Shaping a nanobody against a YgiT-type zinc finger protein

The target is a YgiT-type zinc finger domain-containing protein from Bacillales, possibly a single domain of it. Its binding site combines helical surfaces with neighbouring loop and strand residues.

Target sequence: MKCLNCEGFNEKIPITSPYQYFNLLNQLKAIISQGTLVLIEGNCDINDLKSGGTWPNDNIYHTFQCEKCTRKYQLSIETYHGSNGEWDIYKN

Starting nanobody: DVQLQASGGGSVQAGGSLRLSCVASQNISTFYSLGWYRQVPGSQRERVALIFDDLIDYAGSVEGRFTISRDNAKNSIYLQMNNLKPEDSAVYYCRAAASRQYWGQGTQVTVSS

The two are predicted to dock like this:
Amino acid sequence: MKCLNCEGFNEKIPITSPYQYFNLLNQLKAIISQGTLVLIEGNCDINDLKSGGTWPNDNIYHTFQCEKCTRKYQLSIETYHGSNGEWDIYKN
Amino acid sequence: DVQLQASGGGSVQAGGSLRLSCVASQNISTFYSLGWYRQVPGSQRERVALIFDDLIDYAGSVEGRFTISRDNAKNSIYLQMNNLKPEDSAVYYCRAAASRQYWGQGTQVTVSS
């Protein structure tokens, strides 16, 4: 079923550098402030992540949920070997 | 409702170039994701290029040959396609997305050997 509230976020975005991660993270902060997606889980405080700063873990993840439907999305990055990550639909 | 009008397709010999254009009916700065996709009959639509804010990404098969760009003043998105190959023949669709997504109507690209 299509959700007109979140269909635009239903795409996989690969992340291959810290630069790409923080660009996407900043856009997600704007989306959250608009109330379209809600942060429901993560292994660190999203507001403590800064470009050029120290990563708190080898694996960083944050899970978001659409305000109108049950669909979830996850932003993740593995920082151990030069930053590999993605934004994609998340299945529990 | 947002309208996207794609153009610039056509026929070209292998090694040639084409530039696709996509004009939006409203300010494209309101979208988080801008992209170009392509589809051959019987296959799924595949993304070939993405702009997400300052992030630009390409499918491996077109990297180094295709360049996506935008012109906010003209509400337009472009795809410069160089060194075209027969495998690049497809209908090309532009996409703009925020919470909602919008697609152009497609423009045919045909590359002959």
């Amino acid at each position: 079923m299509k959700c007109l509230n979140c269909e635009g976020f239903n795409e996989k975005i690969p992340i291959t550098s810290p630069y790409q991660y923080f660009n996407l993270l900043n856009q997600l902060k704007a989306i959250i402030s608009q109330g379209t997606l809600v942060l429901i889980e993560g292994n660190c405080d999203i507001n403590d992540l800064k470009s050029g700063g120290t990563w708190p873990n080898d694996n960083i993840y944050h899970t978001f949920q659409c305000e109108k439907c049950t669909r979830k999305y996850q932003l993740s990055i593995e920082t151990y070997h030069g930053s590999n990550g993605e934004w994609d639909i998340y299945k529990n | 409702d947002v309208q996207l009008q794609a153009s610039g397709g056509g026929s070209v010999q292998a090694g040639g170039s084409l530039r696709l254009s996509c004009v939006a009916s409203q300010n494209i700065s309101t979208f988080y994701s801008l992209g170009w996709y392509r589809q051959v009959p019987g296959s799924q639509r595949e993304r070939v290029a993405l702009i997400f804010d300052d992030l630009i990404d390409y499918a491996g098969s077109v990297e180094g040959r295709f360049t996506i760009s935008r012109d906010n003043a003209k509400n337009s998105i472009y795809l410069q396609m160089n060194n075209l190959k027969p495998e690049d023949s497809a209908v090309y669709y532009c996409r703009a997305a925020a919470s909602r997504q919008y697609w152009g109507q497609g423009t045919q690209v045909t590359v002959s050997s």

All structures and outcomes here come from computer predictions assessed at the interface, not from measurements. Numbering is sequential along each chain and follows no antibody scheme.

At the start, the binder's CDR1 rests against target F9, Q27 and I31, CDR2 covers target I13 and the helix around L24, and CDR3 runs along target L4 to F9. Binder S33, R47 and R95 converge on target E11. Each mutant is made from the best binder so far, called the reference, and compared with it.

Problem: What follows from D to Y at position 54, L to I at 55 and A to G at 98?

Solution: A large predicted loss. Binder D54 and L55 originally lie against target Y19 and Q20, respectively. The mutant has no reliable pose, so contacts cannot identify the cause.

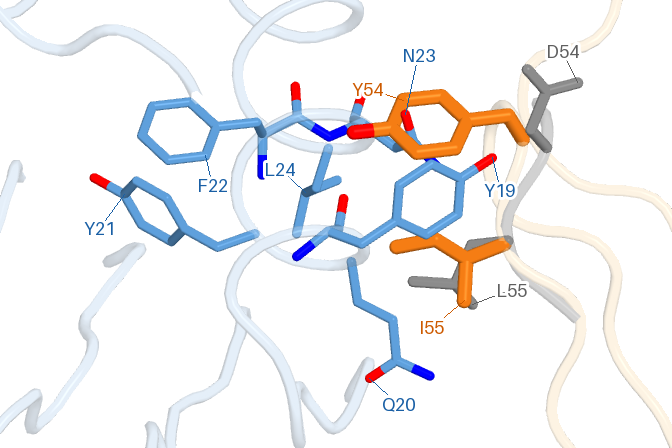
Binder Y54 and I55 on the reference pose near target Y19 and Q20, with old side chains gray, new ones orange and target residues blue. The close-ups each come from a single predicted structure, whose polar contacts are dashed; only those that persist from model to model count as bonds in the text.

Problem: How about S to R at position 33, D to E at 54 and S to G at 99?

Solution: This brings a predicted gain and becomes the reference. Binder R33 trades serine's hydrogen bond to target E11 for packing on I13, and the longer E54 adds a hydrogen bond to target Y19. G99 gives up serine's packing but keeps the backbone bonds to target E7 and G8. No mutation can be credited alone.

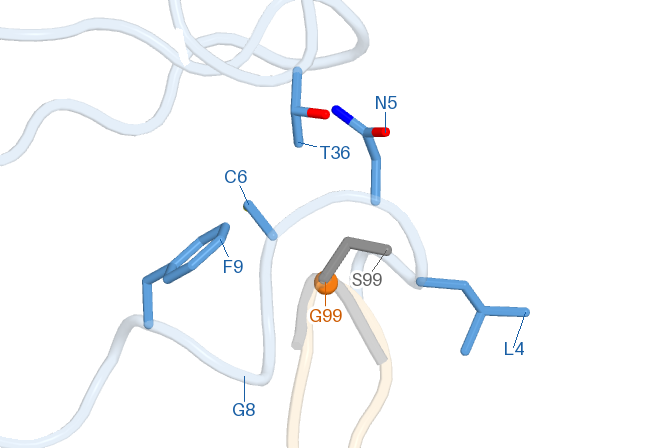
S to G at binder position 99, near target N5, G8 and F9.

Problem: What if we change D to H at position 53, G to I at 99 and Q to R at 101?

Solution: The predicted loss is large, with no dependable pose. Binder G99 and Q101 hold target E7 through backbone hydrogen bonds in the reference, and branched isoleucine may crowd that close approach.

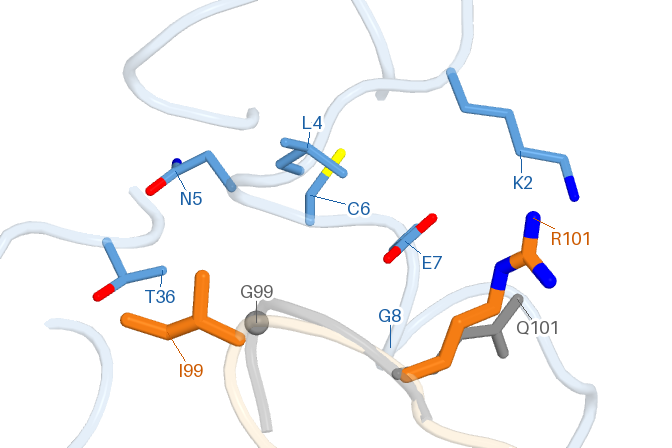
Binder mutations to I99 and R101 on the reference pose, near target E7 and G8.

Problem: Where do R to S at position 33, L to S at 55 and G to S at 99 lead?

Solution: To a large predicted loss and an uncertain placement. Two mutations restore starting residues, while the third removes a leucine lying against target Y19, Q20 and N23. Small, polar serine probably cannot replace that surface.

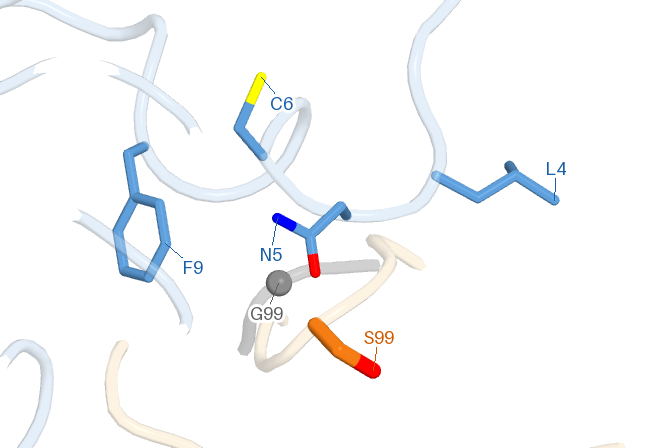
G to S at binder position 99 on the reference pose, near target N5 and F9.

Problem: And R to S at position 33, G to A at 99 and Q to E at 101?

Solution: A loss is predicted. Binder S33 gives up target I13 and only grazes E11, while A99 preserves the backbone bonds. E101 puts a negative charge beside target E7, so repulsion may contribute.

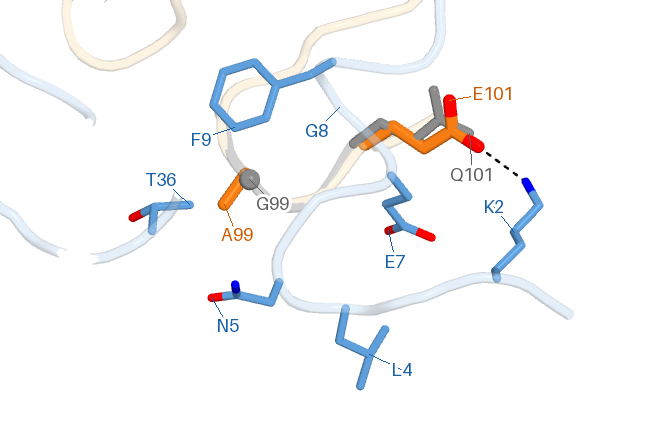
Binder mutations to A99 and E101, near target E7 and G8.

Problem: What comes of R to H at position 33, D to G at 53 and L to V at 55?

Solution: They produce a large predicted loss. Binder H33 meets target F9 instead of I13, and binder Y32 loses its own F9 contact. The shorter V55 keeps only target Q20 of leucine's three partners, suggesting poorer coverage of the helix.

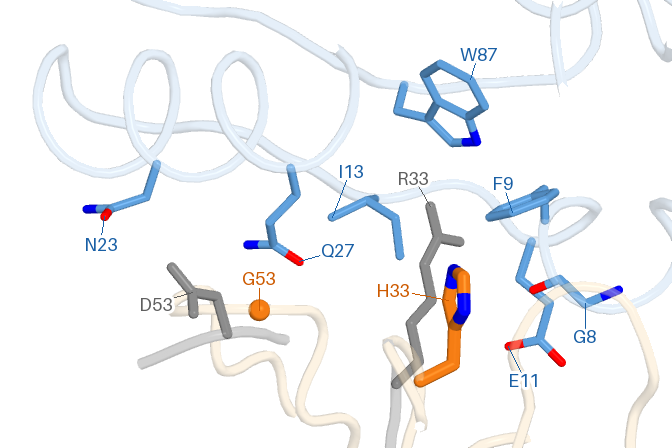
Binder mutations to H33 and G53, near target F9, I13 and Q27.

Problem: How do R to Y at position 33, G to Q at 99 and Q to D at 101 fare?

Solution: The mutant suffers a large predicted loss and cannot be placed reliably. Extra bulk at binder position 99 and an acid near target E7 could both disturb CDR3's backbone pairing.

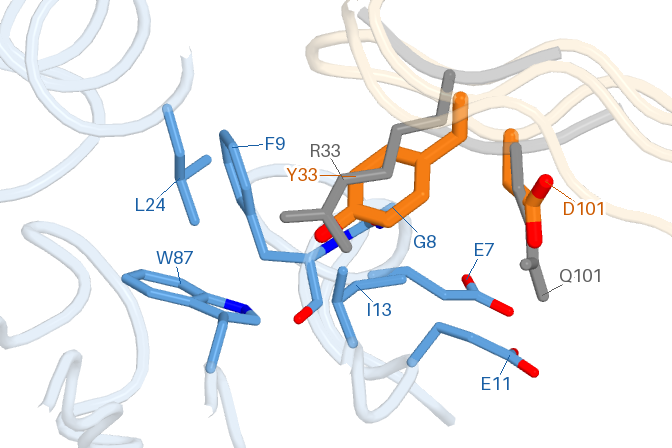
Binder mutations to Y33 and D101, near target E7, E11 and I13.

Problem: What about D to G at position 57, R to I at 100 and Q to N at 101?

Solution: A large predicted loss, without a trustworthy pose. Binder D57 hardly reaches target P14, whereas R100 both packs and pairs backbones with target L4, and Q101 contacts target E7. The CDR3 mutations therefore seem to put more at risk.

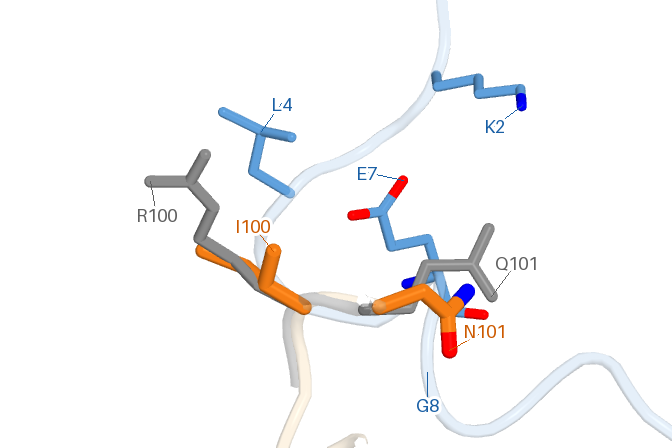
Binder mutations to I100 and N101 on the reference pose, near target L4 and E7.

Problem: What happens with F to L at position 52, G to A at 99 and R to L at 100?

Solution: We get a large predicted loss and no settled pose. The binder gives up the aromatic ring against target I13 and the arginine against target L4. A99 keeps its backbone bonds in an earlier mutant, so suspicion leans toward the leucines.

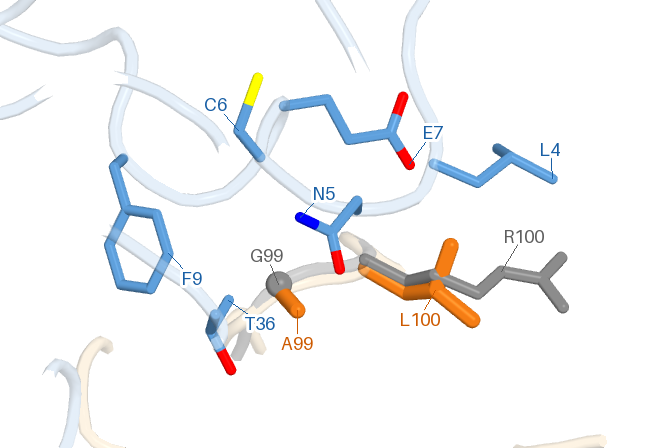
Binder mutations to A99 and L100 on the reference pose, near target L4 and E7.

Problem: What do F to Y at position 52, R to Q at 95 and A to L at 98 do?

Solution: They give a predicted loss. Binder Y52 retains target I13 and adds backbone hydrogen bonds with target N23 and Q27. Neutral Q95, however, loses the salt bridge to target E11 and the bond to G8, which plausibly outweighs those additions.

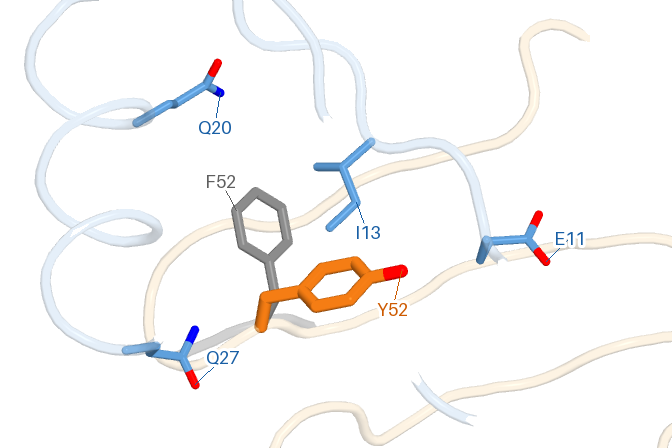
F to Y at binder position 52, near target I13 and Q27.

Problem: How does the binder take D to L at position 53, L to I at 55 and Q to E at 101?

Solution: With a predicted loss, in a shifted pose. Binder L53 reaches hydrophobic target F9, L24 and I31, and I55 moves onto target I13 and L24. E101 forms a salt bridge with target K2 but sits near target E7. That like charge, or the rearrangement, may offset the new packing.

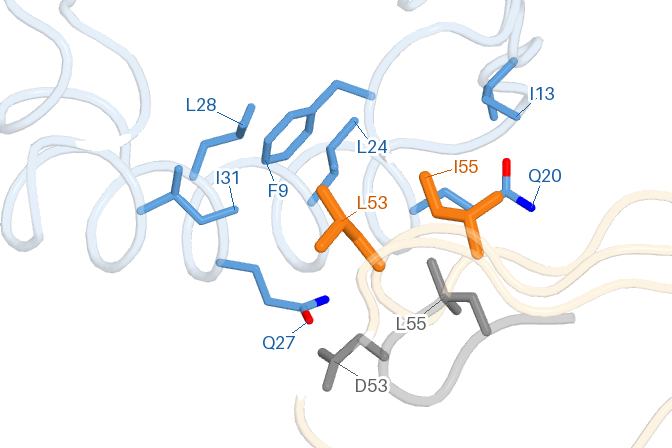
Binder mutations to L53 and I55, near target F9, I13, L24 and I31.

Problem: What is the effect of E to K at position 54, D to L at 57 and A to R at 98?

Solution: The prediction is essentially unchanged, and the reference stays. Binder K54 loses the hydrogen bond to target Y19, while positions 57 and 98 only skim the target before and after. That bond appears dispensable here.

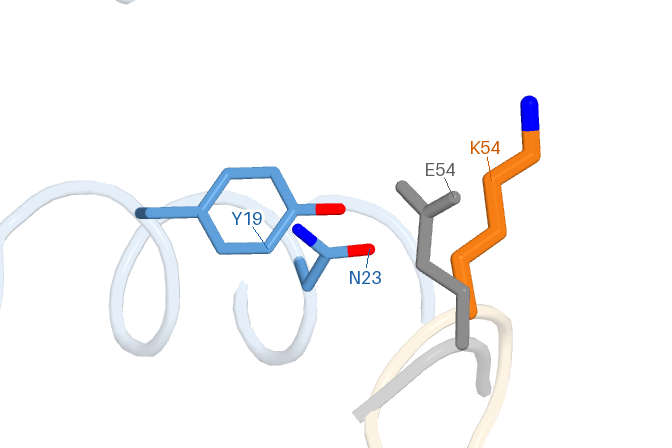
E to K at binder position 54, near target Y19 and N23.

Problem: And R to I at position 33, E to L at 54 and D to F at 57?

Solution: The result is a predicted loss. Binder F57 gains packing against target I13 and P14, but I33 leaves target I13 and L54 cannot keep glutamate's bond to target Y19. Both new aliphatic side chains scarcely reach the target, so their hydrophobicity probably buys little.

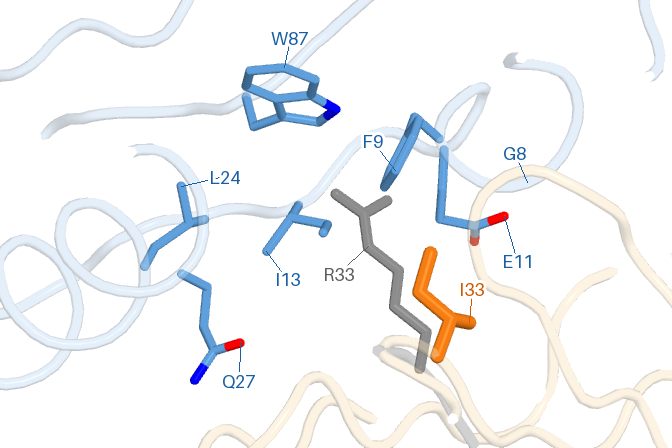
R to I at binder position 33, near target F9, E11 and I13.

Problem: What should we expect from F to V at position 52, D to M at 57 and R to H at 95?

Solution: A large predicted loss, with the pose unresolved. Valine offers target I13 less surface than phenylalanine. Histidine, shorter than arginine and mostly neutral, is unlikely to sustain the salt bridge to target E11.

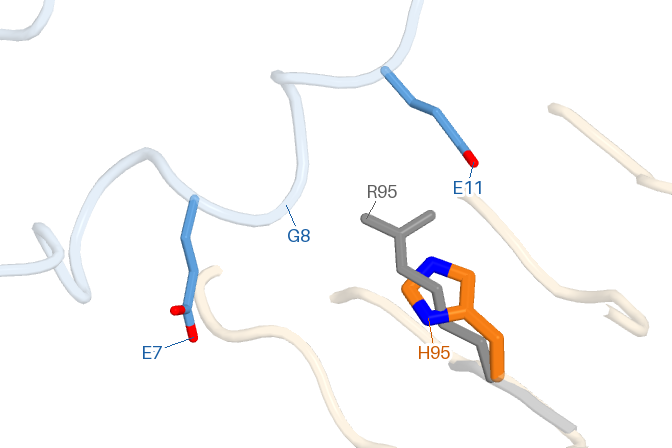
R to H at binder position 95 on the reference pose, near target G8 and E11.

Problem: How about R to H at position 33, E to P at 54 and A to G at 98?

Solution: A large loss is predicted. The binder side chains that meet target I13 and Y19 from positions 33 and 54 are replaced. Proline may distort CDR2 and glycine loosen CDR3, but there is no credible pose to confirm either.

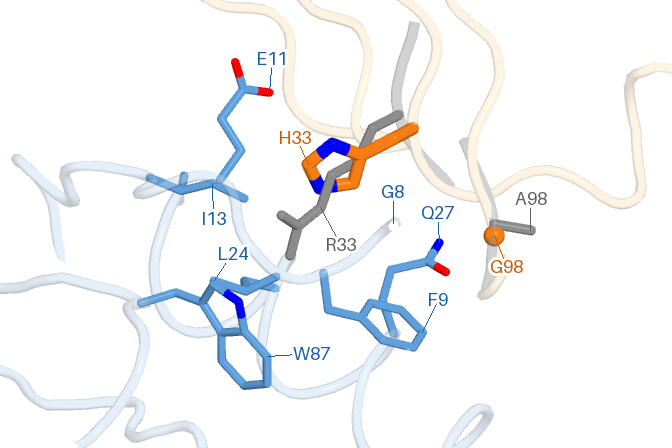
Binder mutations to H33 and G98, near target G8, F9 and E11.

Problem: Where do R to L at position 33, L to Y at 55 and Q to Y at 101 take us?

Solution: To a large predicted loss, with no firm placement. Binder L55 and Q101 already fit against the target's Q20 region and E7, respectively, and bulky rings may lack room there.

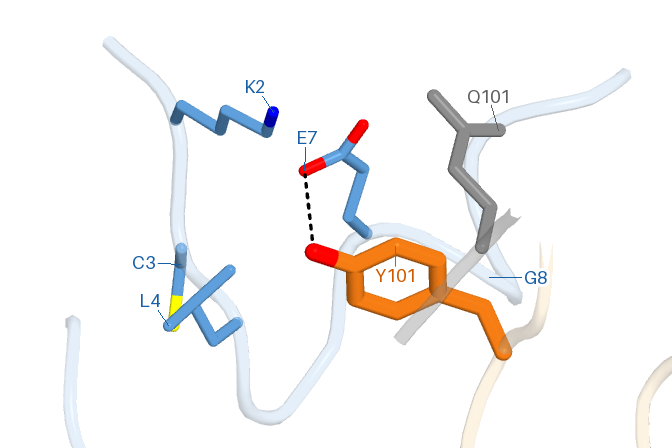
Q to Y at binder position 101, near target K2 and E7.

Problem: What follows R to Y at position 33, D to G at 53 and G to Y at 99?

Solution: The predicted loss is large and the pose doubtful. Binder G99 bonds to the backbone of target E7 and G8, and a tyrosine might force the chains apart.

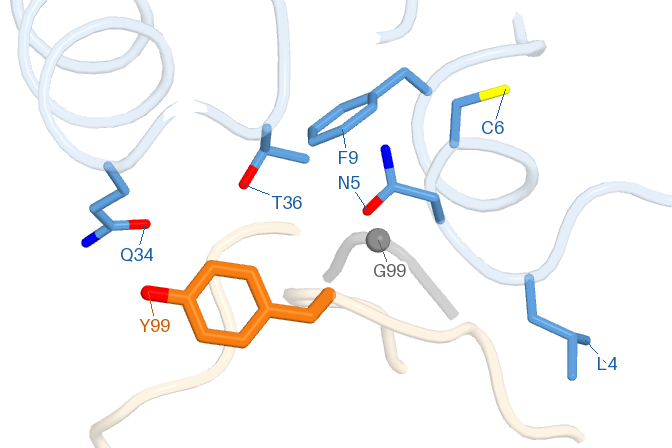
G to Y at binder position 99 on the reference pose, near target N5, C6 and F9.

Problem: What if we change R to K at position 33, D to T at 57 and R to F at 95?

Solution: This causes a large predicted loss, leaving no reliable pose. Lysine preserves the charge at binder position 33, but F95 cannot form a salt bridge with target E11, a likely contributor.

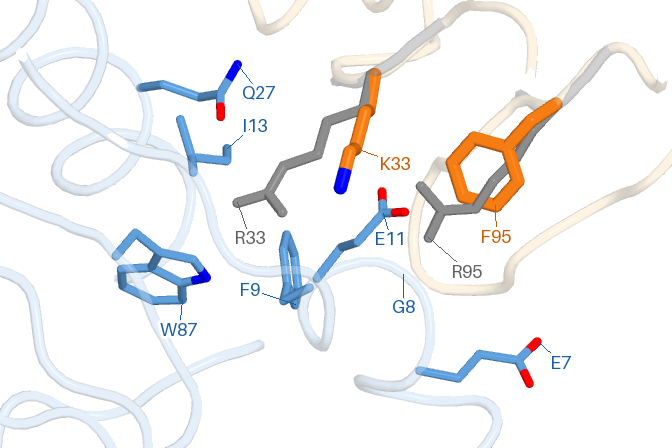
Binder mutations to K33 and F95 on the reference pose, near target G8, E11 and I13.

Problem: What comes of R to S at position 33, D to L at 53 and E to D at 54?

Solution: A large predicted gain makes this the reference. The pose shifts, and binder S33 hydrogen bonds to target E11 and the G8 backbone. Where aspartate made little contact, L53 packs against target L24 and I31 and forms a backbone hydrogen bond with Q27. D54 switches from target Y19 to Q27, and binder F52 gains target F9. Since S33 and L53 each also occur in losing mutants, the benefit seems to depend on the combination.

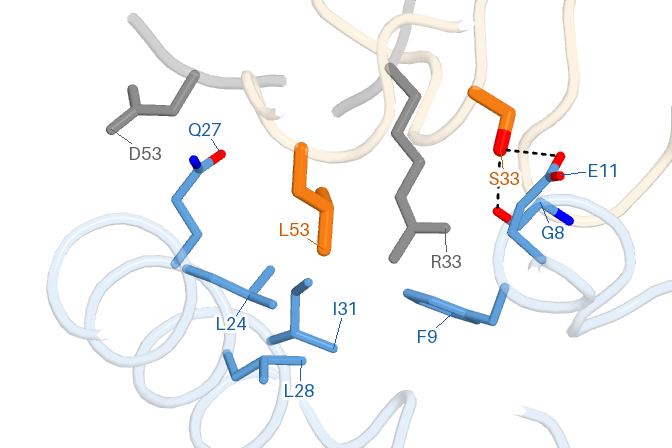
Binder mutations to S33 and L53, near target G8, E11, L24 and I31.

This mutant is the best design overall, with a large predicted gain over the start.

Final nanobody: DVQLQASGGGSVQAGGSLRLSCVASQNISTFYSLGWYRQVPGSQRERVALIFLDLIDYAGSVEGRFTISRDNAKNSIYLQMNNLKPEDSAVYYCRAAAGRQYWGQGTQVTVSS

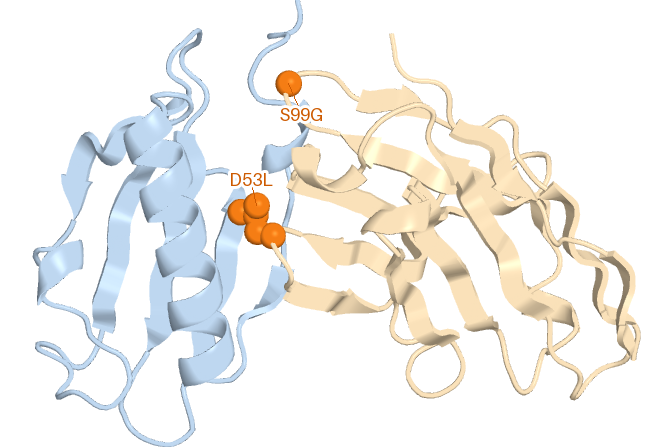
The final complex, with the target pale blue, the binder pale orange and the changes from the start, at positions 53 and 99, marked by orange spheres.

Positions 33 and 54 have returned to their starting residues, so the net mutations are just D to L at position 53 and S to G at 99.

What, then, does this target want? The predictions favor polar partners around target E11: a small hydrogen-bonding serine at binder position 33, and salt bridges from framework R47 and CDR3's R95. Beside these they favor a hydrophobic face. Binder Y32 covers target G8, F9 and I31, and the ring of F52 meets target F9, E11, I13 and W87. Binder L53 and L55 share target L24, extending to I31 and I13, respectively, while binder D54 hydrogen bonds to target Q27.

In CDR3, the predictions favor close backbone pairing, with binder A98 and G99 along target C6 to G8 and binder R100 against target L4. They disfavor mutants that replace R95, shrink F52 or L55, put bulk at position 99, or bring an acid at position 101 near target E7. Because the mutations are always tested in groups, each of these cautions remains an inference.